The target is a fungal peptidylprolyl isomerase, an enzyme that interconverts the cis and trans forms of peptide bonds preceding proline. The site is an aromatic pocket lined by Tyr28, Phe38, Phe48, Trp61 and Phe101, with Asp39 at its edge and the Arg54–Ile58 and Ala83–Ile93 loops alongside.

Target sequence: MVNLTIEYLRHGDGVFFPKPGDAVKIHYTGKLQSGLVFDSSVERNDAFIMIIGRGRAIRGWEEAILQISLGSKVLLTVPPELAYGSRGFPPHIPPNATLLFEVELLELNGLGYTDPISTVGNGSHA

The binder is a nanobody, initially without a reliably predicted pose: DVQLVESGGGLVNPGGSLRLSCAASGRTISTYTMGWFRQAPGKEREFVVAINPSGSTADAVSLEGRFTISRDNAKNTVYLQINSLRPEDTAVYYCASIRRLRRISGFDDDQFDYWGQGTLVTVSS

Backbone model:
């Protein structure tokens, strides 16, 4: 049974959605359910660029990112079947770990997102 | 300056198994993350499997666990065991290394510093 969930922290443009083969630029922070951060592009100040649909990231990302529009910021809950499974990747990822990712889709094929009416406030930045 | 040399490629029948070796020289690899990548003709190089210094492994989920990495630090060598070979596994297989992974949410090839020249695996149809 697979139970990938996507919770919106901020909706994107609702127009441009990634398709297999697209280049996406994202910021992310991955946490264990305990709250321990195991990987973060935000902490490194190093946004991640990848071609979606090529199997370069965990399956949960490959599935979820196709469903969010440019500029979205989401919280992903990724079951182990769509991540590192029963093996995990110790010491970073224990066996059978459900992973929590905060993901922001910053660019799609070089097209960036700027919220044209955003107020200076809390939430998301790249 | 780590030098990596793959060996063990060749022609195999579908359903067979093959073990590739990657001998390292120049430095001991015990503190490196080692990985295997492959590139089929006309395709981009793709991640297969990696092993960190603690011996923990990660593999591409799409490969259904048919690929197993191991290391022998005494011989300064890593291995790739490939089981249940299929024609789509035909590719040049590359060994790669990095001292410390920068991200583990994706195993893209541009984070690996040292690469071998590759060994060809051909699975007959």

Both chains are numbered sequentially, with no antibody scheme. All structures and binding changes are computed from each variant's modelled interface, and none is measured.

## Thr57Ile + Ala58Phe

Neither of these CDR2 residues has defined contacts to begin with. With both mutated, predicted binding is improved, and the variant becomes the baseline. Phe58 packs against target Ala57, Ile58, Tyr84 and Phe89, while Ile57 grazes Arg87 and Phe89. The added hydrophobic surface probably anchors CDR2, though neither mutation is tested alone.

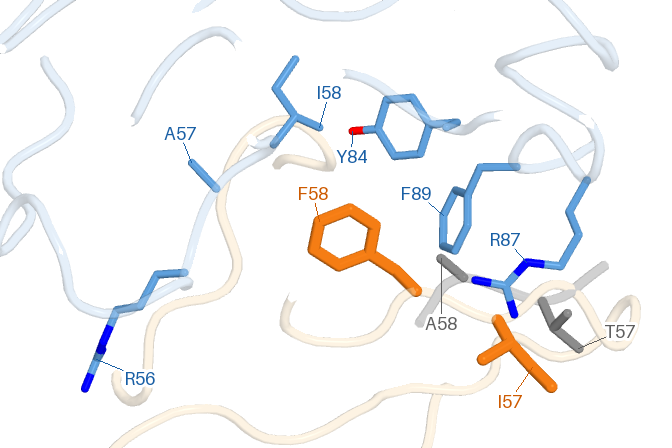
Ala58Phe and Thr57Ile near target Ile58, Tyr84, Arg87 and Phe89, with old side chains gray, new ones orange and target residues blue. The close-ups each come from a single predicted structure, whose polar contacts are dashed; some don't hold up in repeat predictions, and the text doesn't count them.

## Ser105Pro

In CDR3, Ser105 rests against target Tyr28 and Trp61 and hydrogen-bonds to Asp39 through both side chain and backbone. Predicted binding is sharply reduced, and the baseline stands. No reliable pose remains. Proline has neither a hydroxyl nor a backbone NH, which this arrangement of the loop may need.

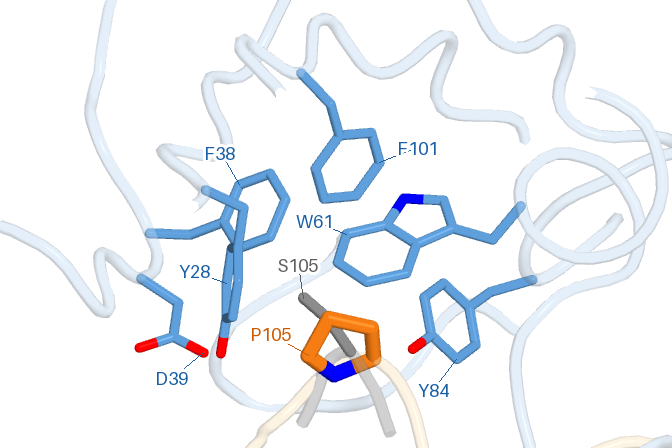
Ser105Pro among target Tyr28, Asp39 and Trp61.

## Asp108Thr

CDR3's Asp108 lies against target Phe48. Threonine leaves predicted binding greatly reduced and is dropped. The pose becomes uncertain, a loss the Phe48 contact does not readily explain.

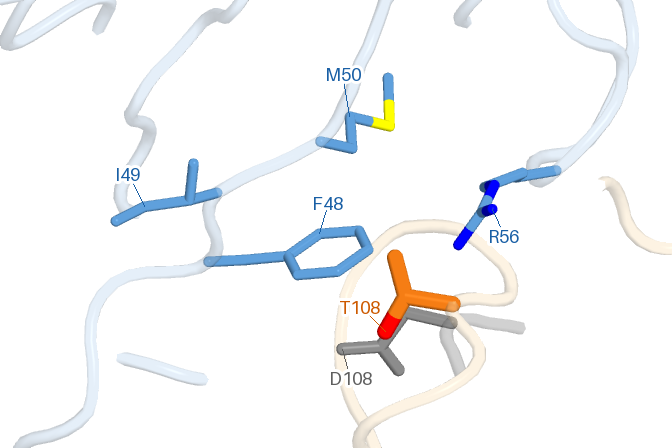
Asp108Thr near target Phe48 and Arg56, with the variant laid onto the earlier pose.

## Ser105Gly + Asp109Lys

Binder Ser105 bonds to target Asp39, and binder Asp109 forms a salt bridge with Arg56. The pair is discarded, with predicted binding strongly reduced. No dependable pose emerges. Losing the hydroxyl or placing a positive charge near Arg56 could be responsible.

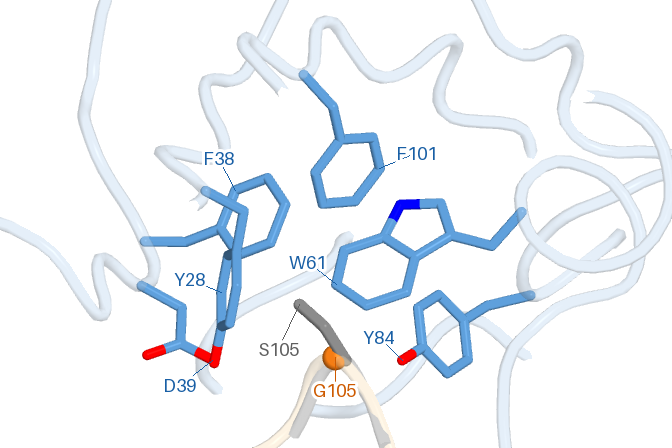
Ser105Gly beside target Tyr28, Asp39 and Trp61.

## Ser56Gly

CDR2's Ser56 touches target Phe89 and hydrogen-bonds to the Pro90 backbone. Predicted binding is greatly improved, giving a new baseline. Gly56 only brushes those residues, but CDR3 gains contacts: Arg102 forms a salt bridge with target Asp46, Arg103 bonds to the Asp46 backbone, and the Phe107 backbone bonds to Arg56. Glycine's small size or flexibility may let the whole nanobody settle more closely.

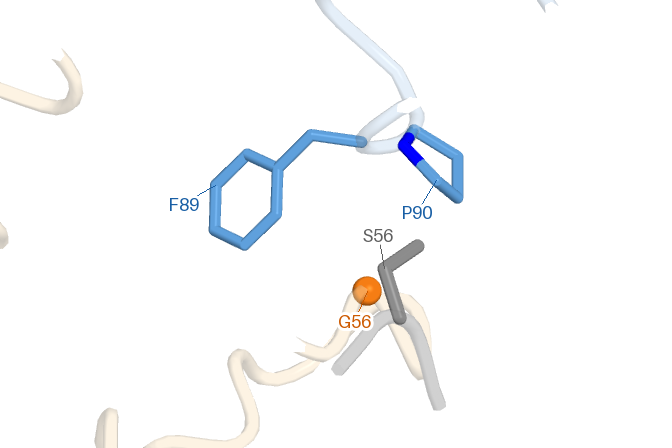
Ser56Gly next to target Phe89 and Pro90.

## Arg102His + Ile104Leu

Binder Arg102 engages target Arg44 and Asp46. Its CDR3 neighbour Ile104 nestles among target Phe38, Asp39, Phe89, His92 and Ile93, with backbone bonds to Asp39 and Tyr84. Predicted binding is much reduced, so the baseline holds. The nanobody adopts another pose, with His102 grazing target Val15 and Leu104 pairing with the Val15 and Phe17 backbones. Losing the Asp46 salt bridge may contribute.

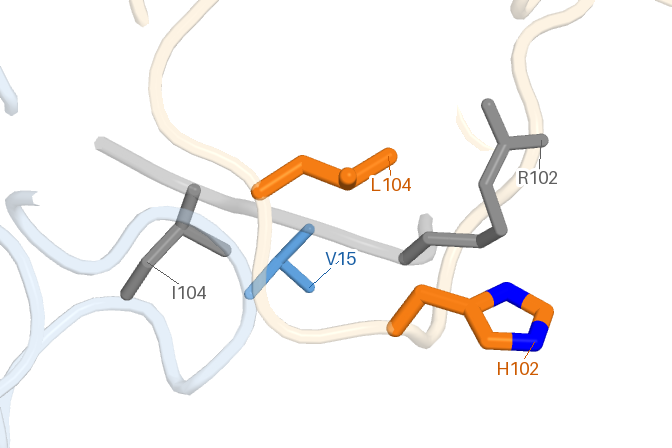
Ile104Leu and Arg102His near target Val15, with the old binder laid onto the new pose.

## Ile104Leu

Here only Ile104 changes, in its niche between target Phe38 and the Phe89–Ile93 stretch. Again predicted binding is heavily reduced, and the mutation is dropped. Leucine keeps most contacts but misses Ile93, while binder Arg103 loses its hydrogen bonds to target Tyr28 and Asp46. Isoleucine's branching close to the backbone probably suits both the niche and the loop's shape.

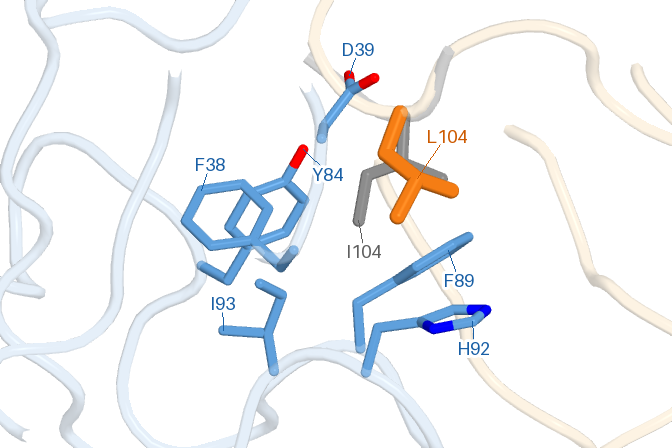
Ile104Leu among target Phe38, Phe89, His92 and Ile93.

## Gly106Thr

CDR3's Gly106 makes only glancing contact with target Phe48, Arg56 and Ala57. Predicted binding is improved, and threonine joins the baseline. It packs against target Phe48, Met50, Ala57 and Trp61, apparently filling vacant space. Binder Ser105 gains a backbone bond to target Ile58 and contact with Phe101, while binder Arg103 gives up its hydrogen bonds to Tyr28 and Asp46 and packs against Tyr28.

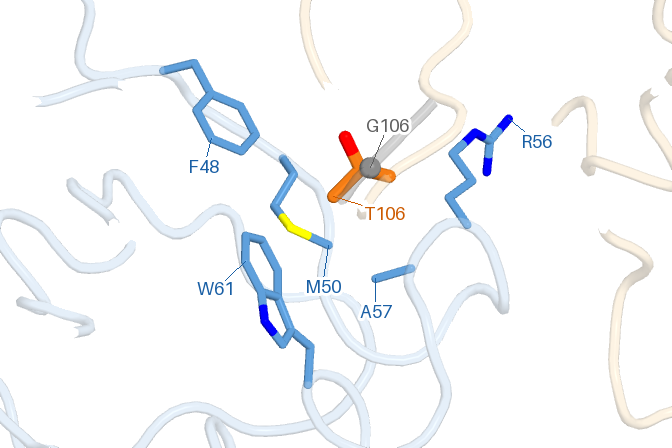
Gly106Thr beside target Phe48, Met50, Ala57 and Trp61.

## Ile104Phe + Phe107Ile

Binder Ile104 occupies the niche by target Phe38 and His92. Binder Phe107 leans on Phe89 and shares a backbone bond with Arg56. The swap leaves predicted binding severely reduced and is not kept. The pose is no longer reliable. A ring may be too bulky at 104, although both mutations could contribute.

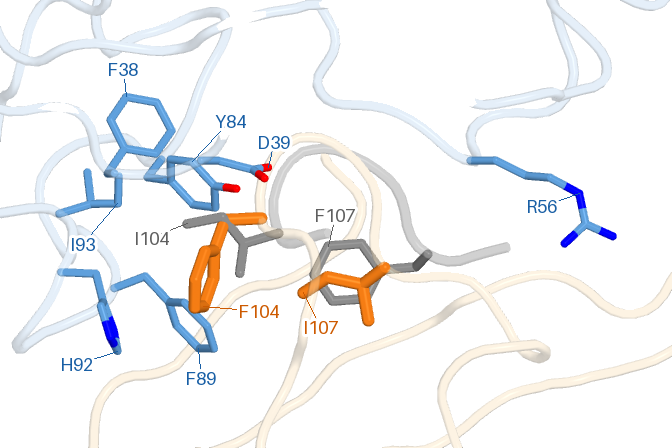
Ile104Phe and Phe107Ile near target Phe38, Arg56, Phe89 and His92.

## Phe107Ile

This variant alters only Phe107, the binder ring against target Phe89. Predicted binding is reduced, and phenylalanine stays. Ile107 retains the Arg56 backbone bond but loses Phe89, and binder Arg103 comes close to the like-charged target Arg44. Aromatic packing seems useful here, and the milder loss suggests that Ile104Phe added to the previous one.

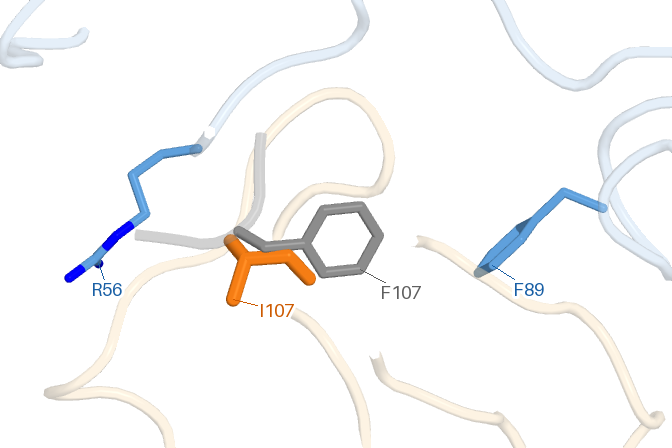
Phe107Ile with target Arg56 and Phe89.

## Ser54Leu + Phe58His + Asp109Arg

Binder Ser54 touches target Pro90, Phe58 covers target Ala57, Ile58 and Tyr84, and Asp109 pairs with Arg56. With predicted binding greatly reduced, none of the mutations is retained. Leu54 adds contact with Pro91, but His58 only skims its patch and Arg109 has no stable partner. Binder Glu44 now pairs with Arg56. Weaker packing and the charge reversal are both plausible causes.

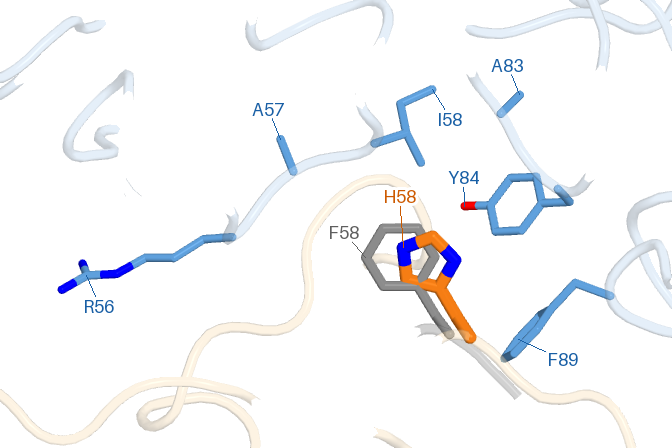
Phe58His near target Ala57, Ile58, Tyr84 and Phe89.

## Asn52Phe

CDR2's Asn52 lies against target Phe89 and hydrogen-bonds to the Pro90 backbone. Predicted binding is sharply reduced, and the baseline remains. The variant has no dependable pose. Phenylalanine cannot make that bond and may crowd the target loop.

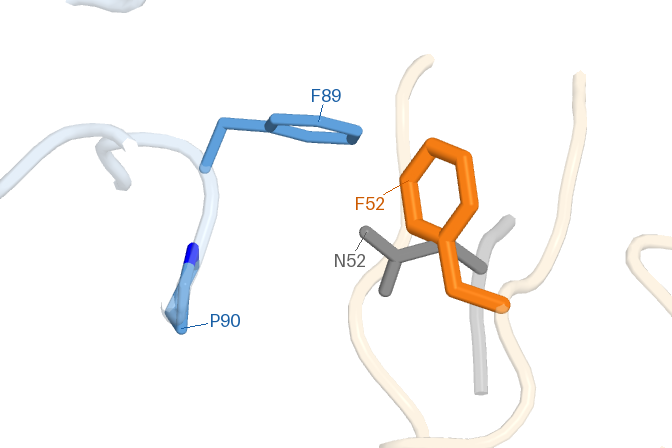
Asn52Phe beside target Phe89 and Pro90.

## Ile57Thr + Arg102His + Thr106Gly

Binder Ile57 rests on target Arg87, Arg102 lightly touches Tyr28, Asp39 and Arg44, and Thr106 fills the space by Phe48 and Trp61. The combination is set aside, its predicted binding much reduced. The mutated residues end up away from the pocket, near target Thr114, Val15 and Phe16 respectively. Both variants carrying His102 relocate, which casts suspicion on it without isolating its effect.

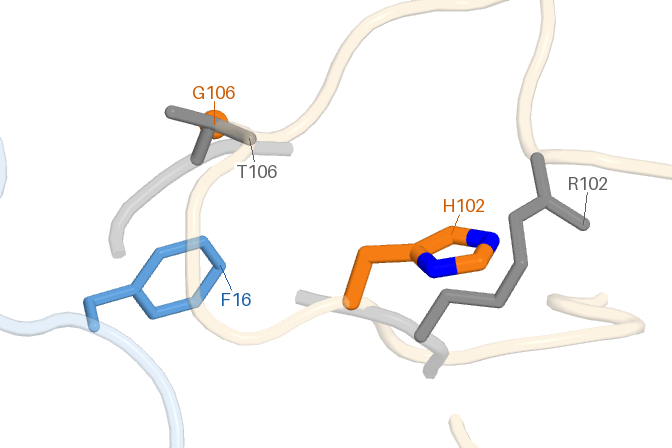
Thr106Gly and Arg102His near target Phe16, with the old binder laid onto the new pose.

## Thr28Ser + Ile98Ala + Ser105Pro

Binder Thr28 in CDR1 and Ile98 in CDR3 make no consistent target contact. Ser105 now touches target Trp61 and Phe101 and shares a backbone bond with Ile58. Predicted binding is improved, and all three mutations enter the baseline.

Pro105 keeps that bond and packs against target Tyr28, Ile58, Trp61 and Phe101. Ser28 and Ala98 stay off the interface, binder Phe58 loses target Ala57, and Ile104 loses Phe89 and Ile93. Proline may be tolerated this time because Ser105 no longer bonds to Asp39, though the other mutations could also help by reshaping the loops.

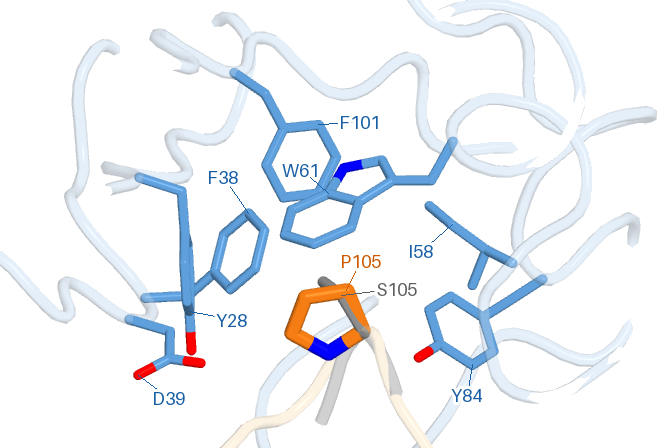
Ser105Pro among target Tyr28, Ile58, Trp61 and Phe101.

## Gly56Trp + Thr106Ser

Binder Gly56 skirts target Phe89 and Pro90, while Thr106 packs against Phe48 and Trp61. Predicted binding is drastically reduced, and both mutations are dropped. No reliable pose survives. Tryptophan may crowd the target loop, and serine lacks threonine's methyl group for packing; the effects cannot be separated.

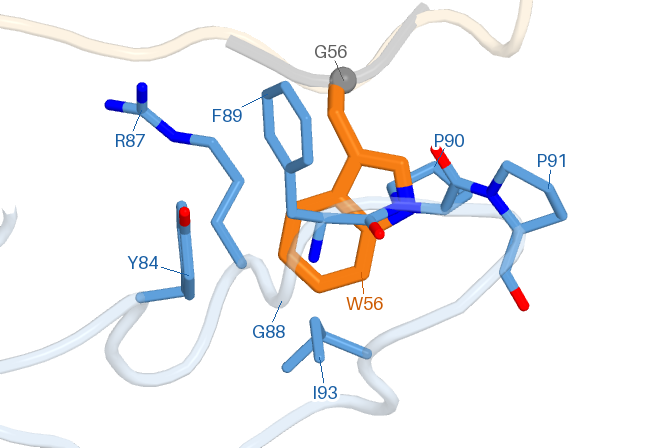
Gly56Trp near target Phe89 and Pro90, with the variant laid onto the earlier pose.

## Phe58Met

CDR2's Phe58 sits on target Ile58 and Tyr84. With methionine, predicted binding is reduced, so the baseline is kept. Met58 touches the same residues, leaving the contacts no help as an explanation. A rigid, flat ring may simply fit better.

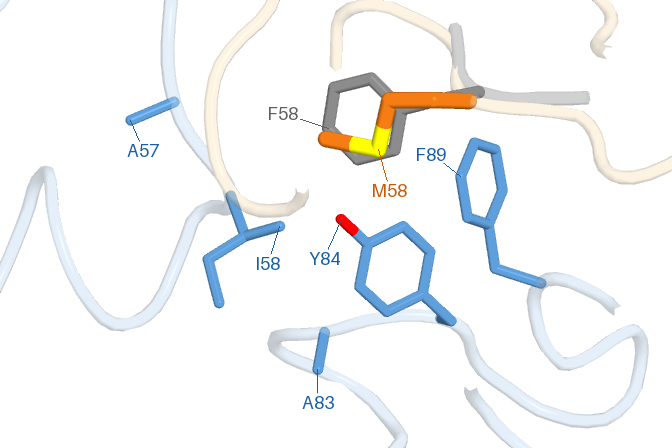
Phe58Met against target Ile58 and Tyr84.

## The resulting design

The best design carries Thr28Ser + Ser56Gly + Thr57Ile + Ala58Phe + Ile98Ala + Ser105Pro + Gly106Thr. Its interface is confidently modelled, and predicted binding is greatly improved over the start.

Final sequence: DVQLVESGGGLVNPGGSLRLSCAASGRSISTYTMGWFRQAPGKEREFVVAINPSGGIFDAVSLEGRFTISRDNAKNTVYLQINSLRPEDTAVYYCASARRLRRIPTFDDDQFDYWGQGTLVTVSS

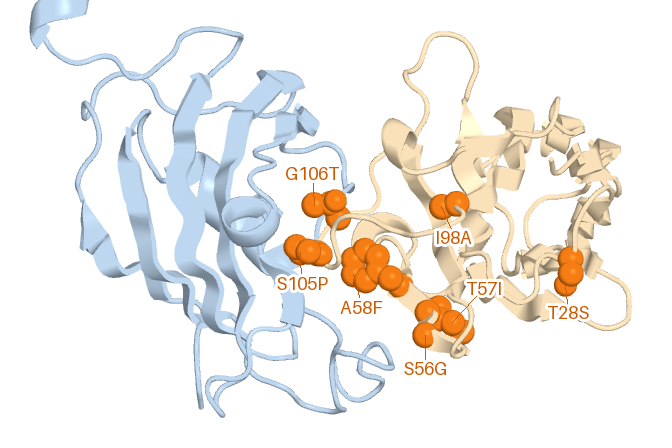
The whole complex, with the target pale blue, the binder pale orange and side chains that differ from the start as orange spheres.

## What this target wants

The predictions favor a CDR3 that fills the aromatic pocket with compact side chains: Ile104 by target Phe38 and His92, Pro105 against Tyr28, Trp61 and Phe101, and Thr106 by Phe48. Backbone bonds to target Asp39, Arg56, Ile58 and Tyr84 secure the loop, and binder Phe107 supplies a ring for Phe89. Proline at 105 depends on context, appearing in a favored variant only once serine's bonds to Asp39 are gone.

In CDR2, they favor an aromatic ring at 58 against target Ile58 and Tyr84, glycine at 56, and Asn52 bonding to the Pro90 backbone, with Ile57 resting on Arg87. At the rim, acidic binder residues Glu44 and Asp109 complement target Arg54 and Arg56.

Single mutations argue against leucine at binder position 104, isoleucine at 107, threonine at 108, phenylalanine at 52 and methionine at 58. Combined mutations warn, less conclusively, against bulk at 56 or 104, a smaller residue at 106, histidine at 58 or 102, and positive charge at 109.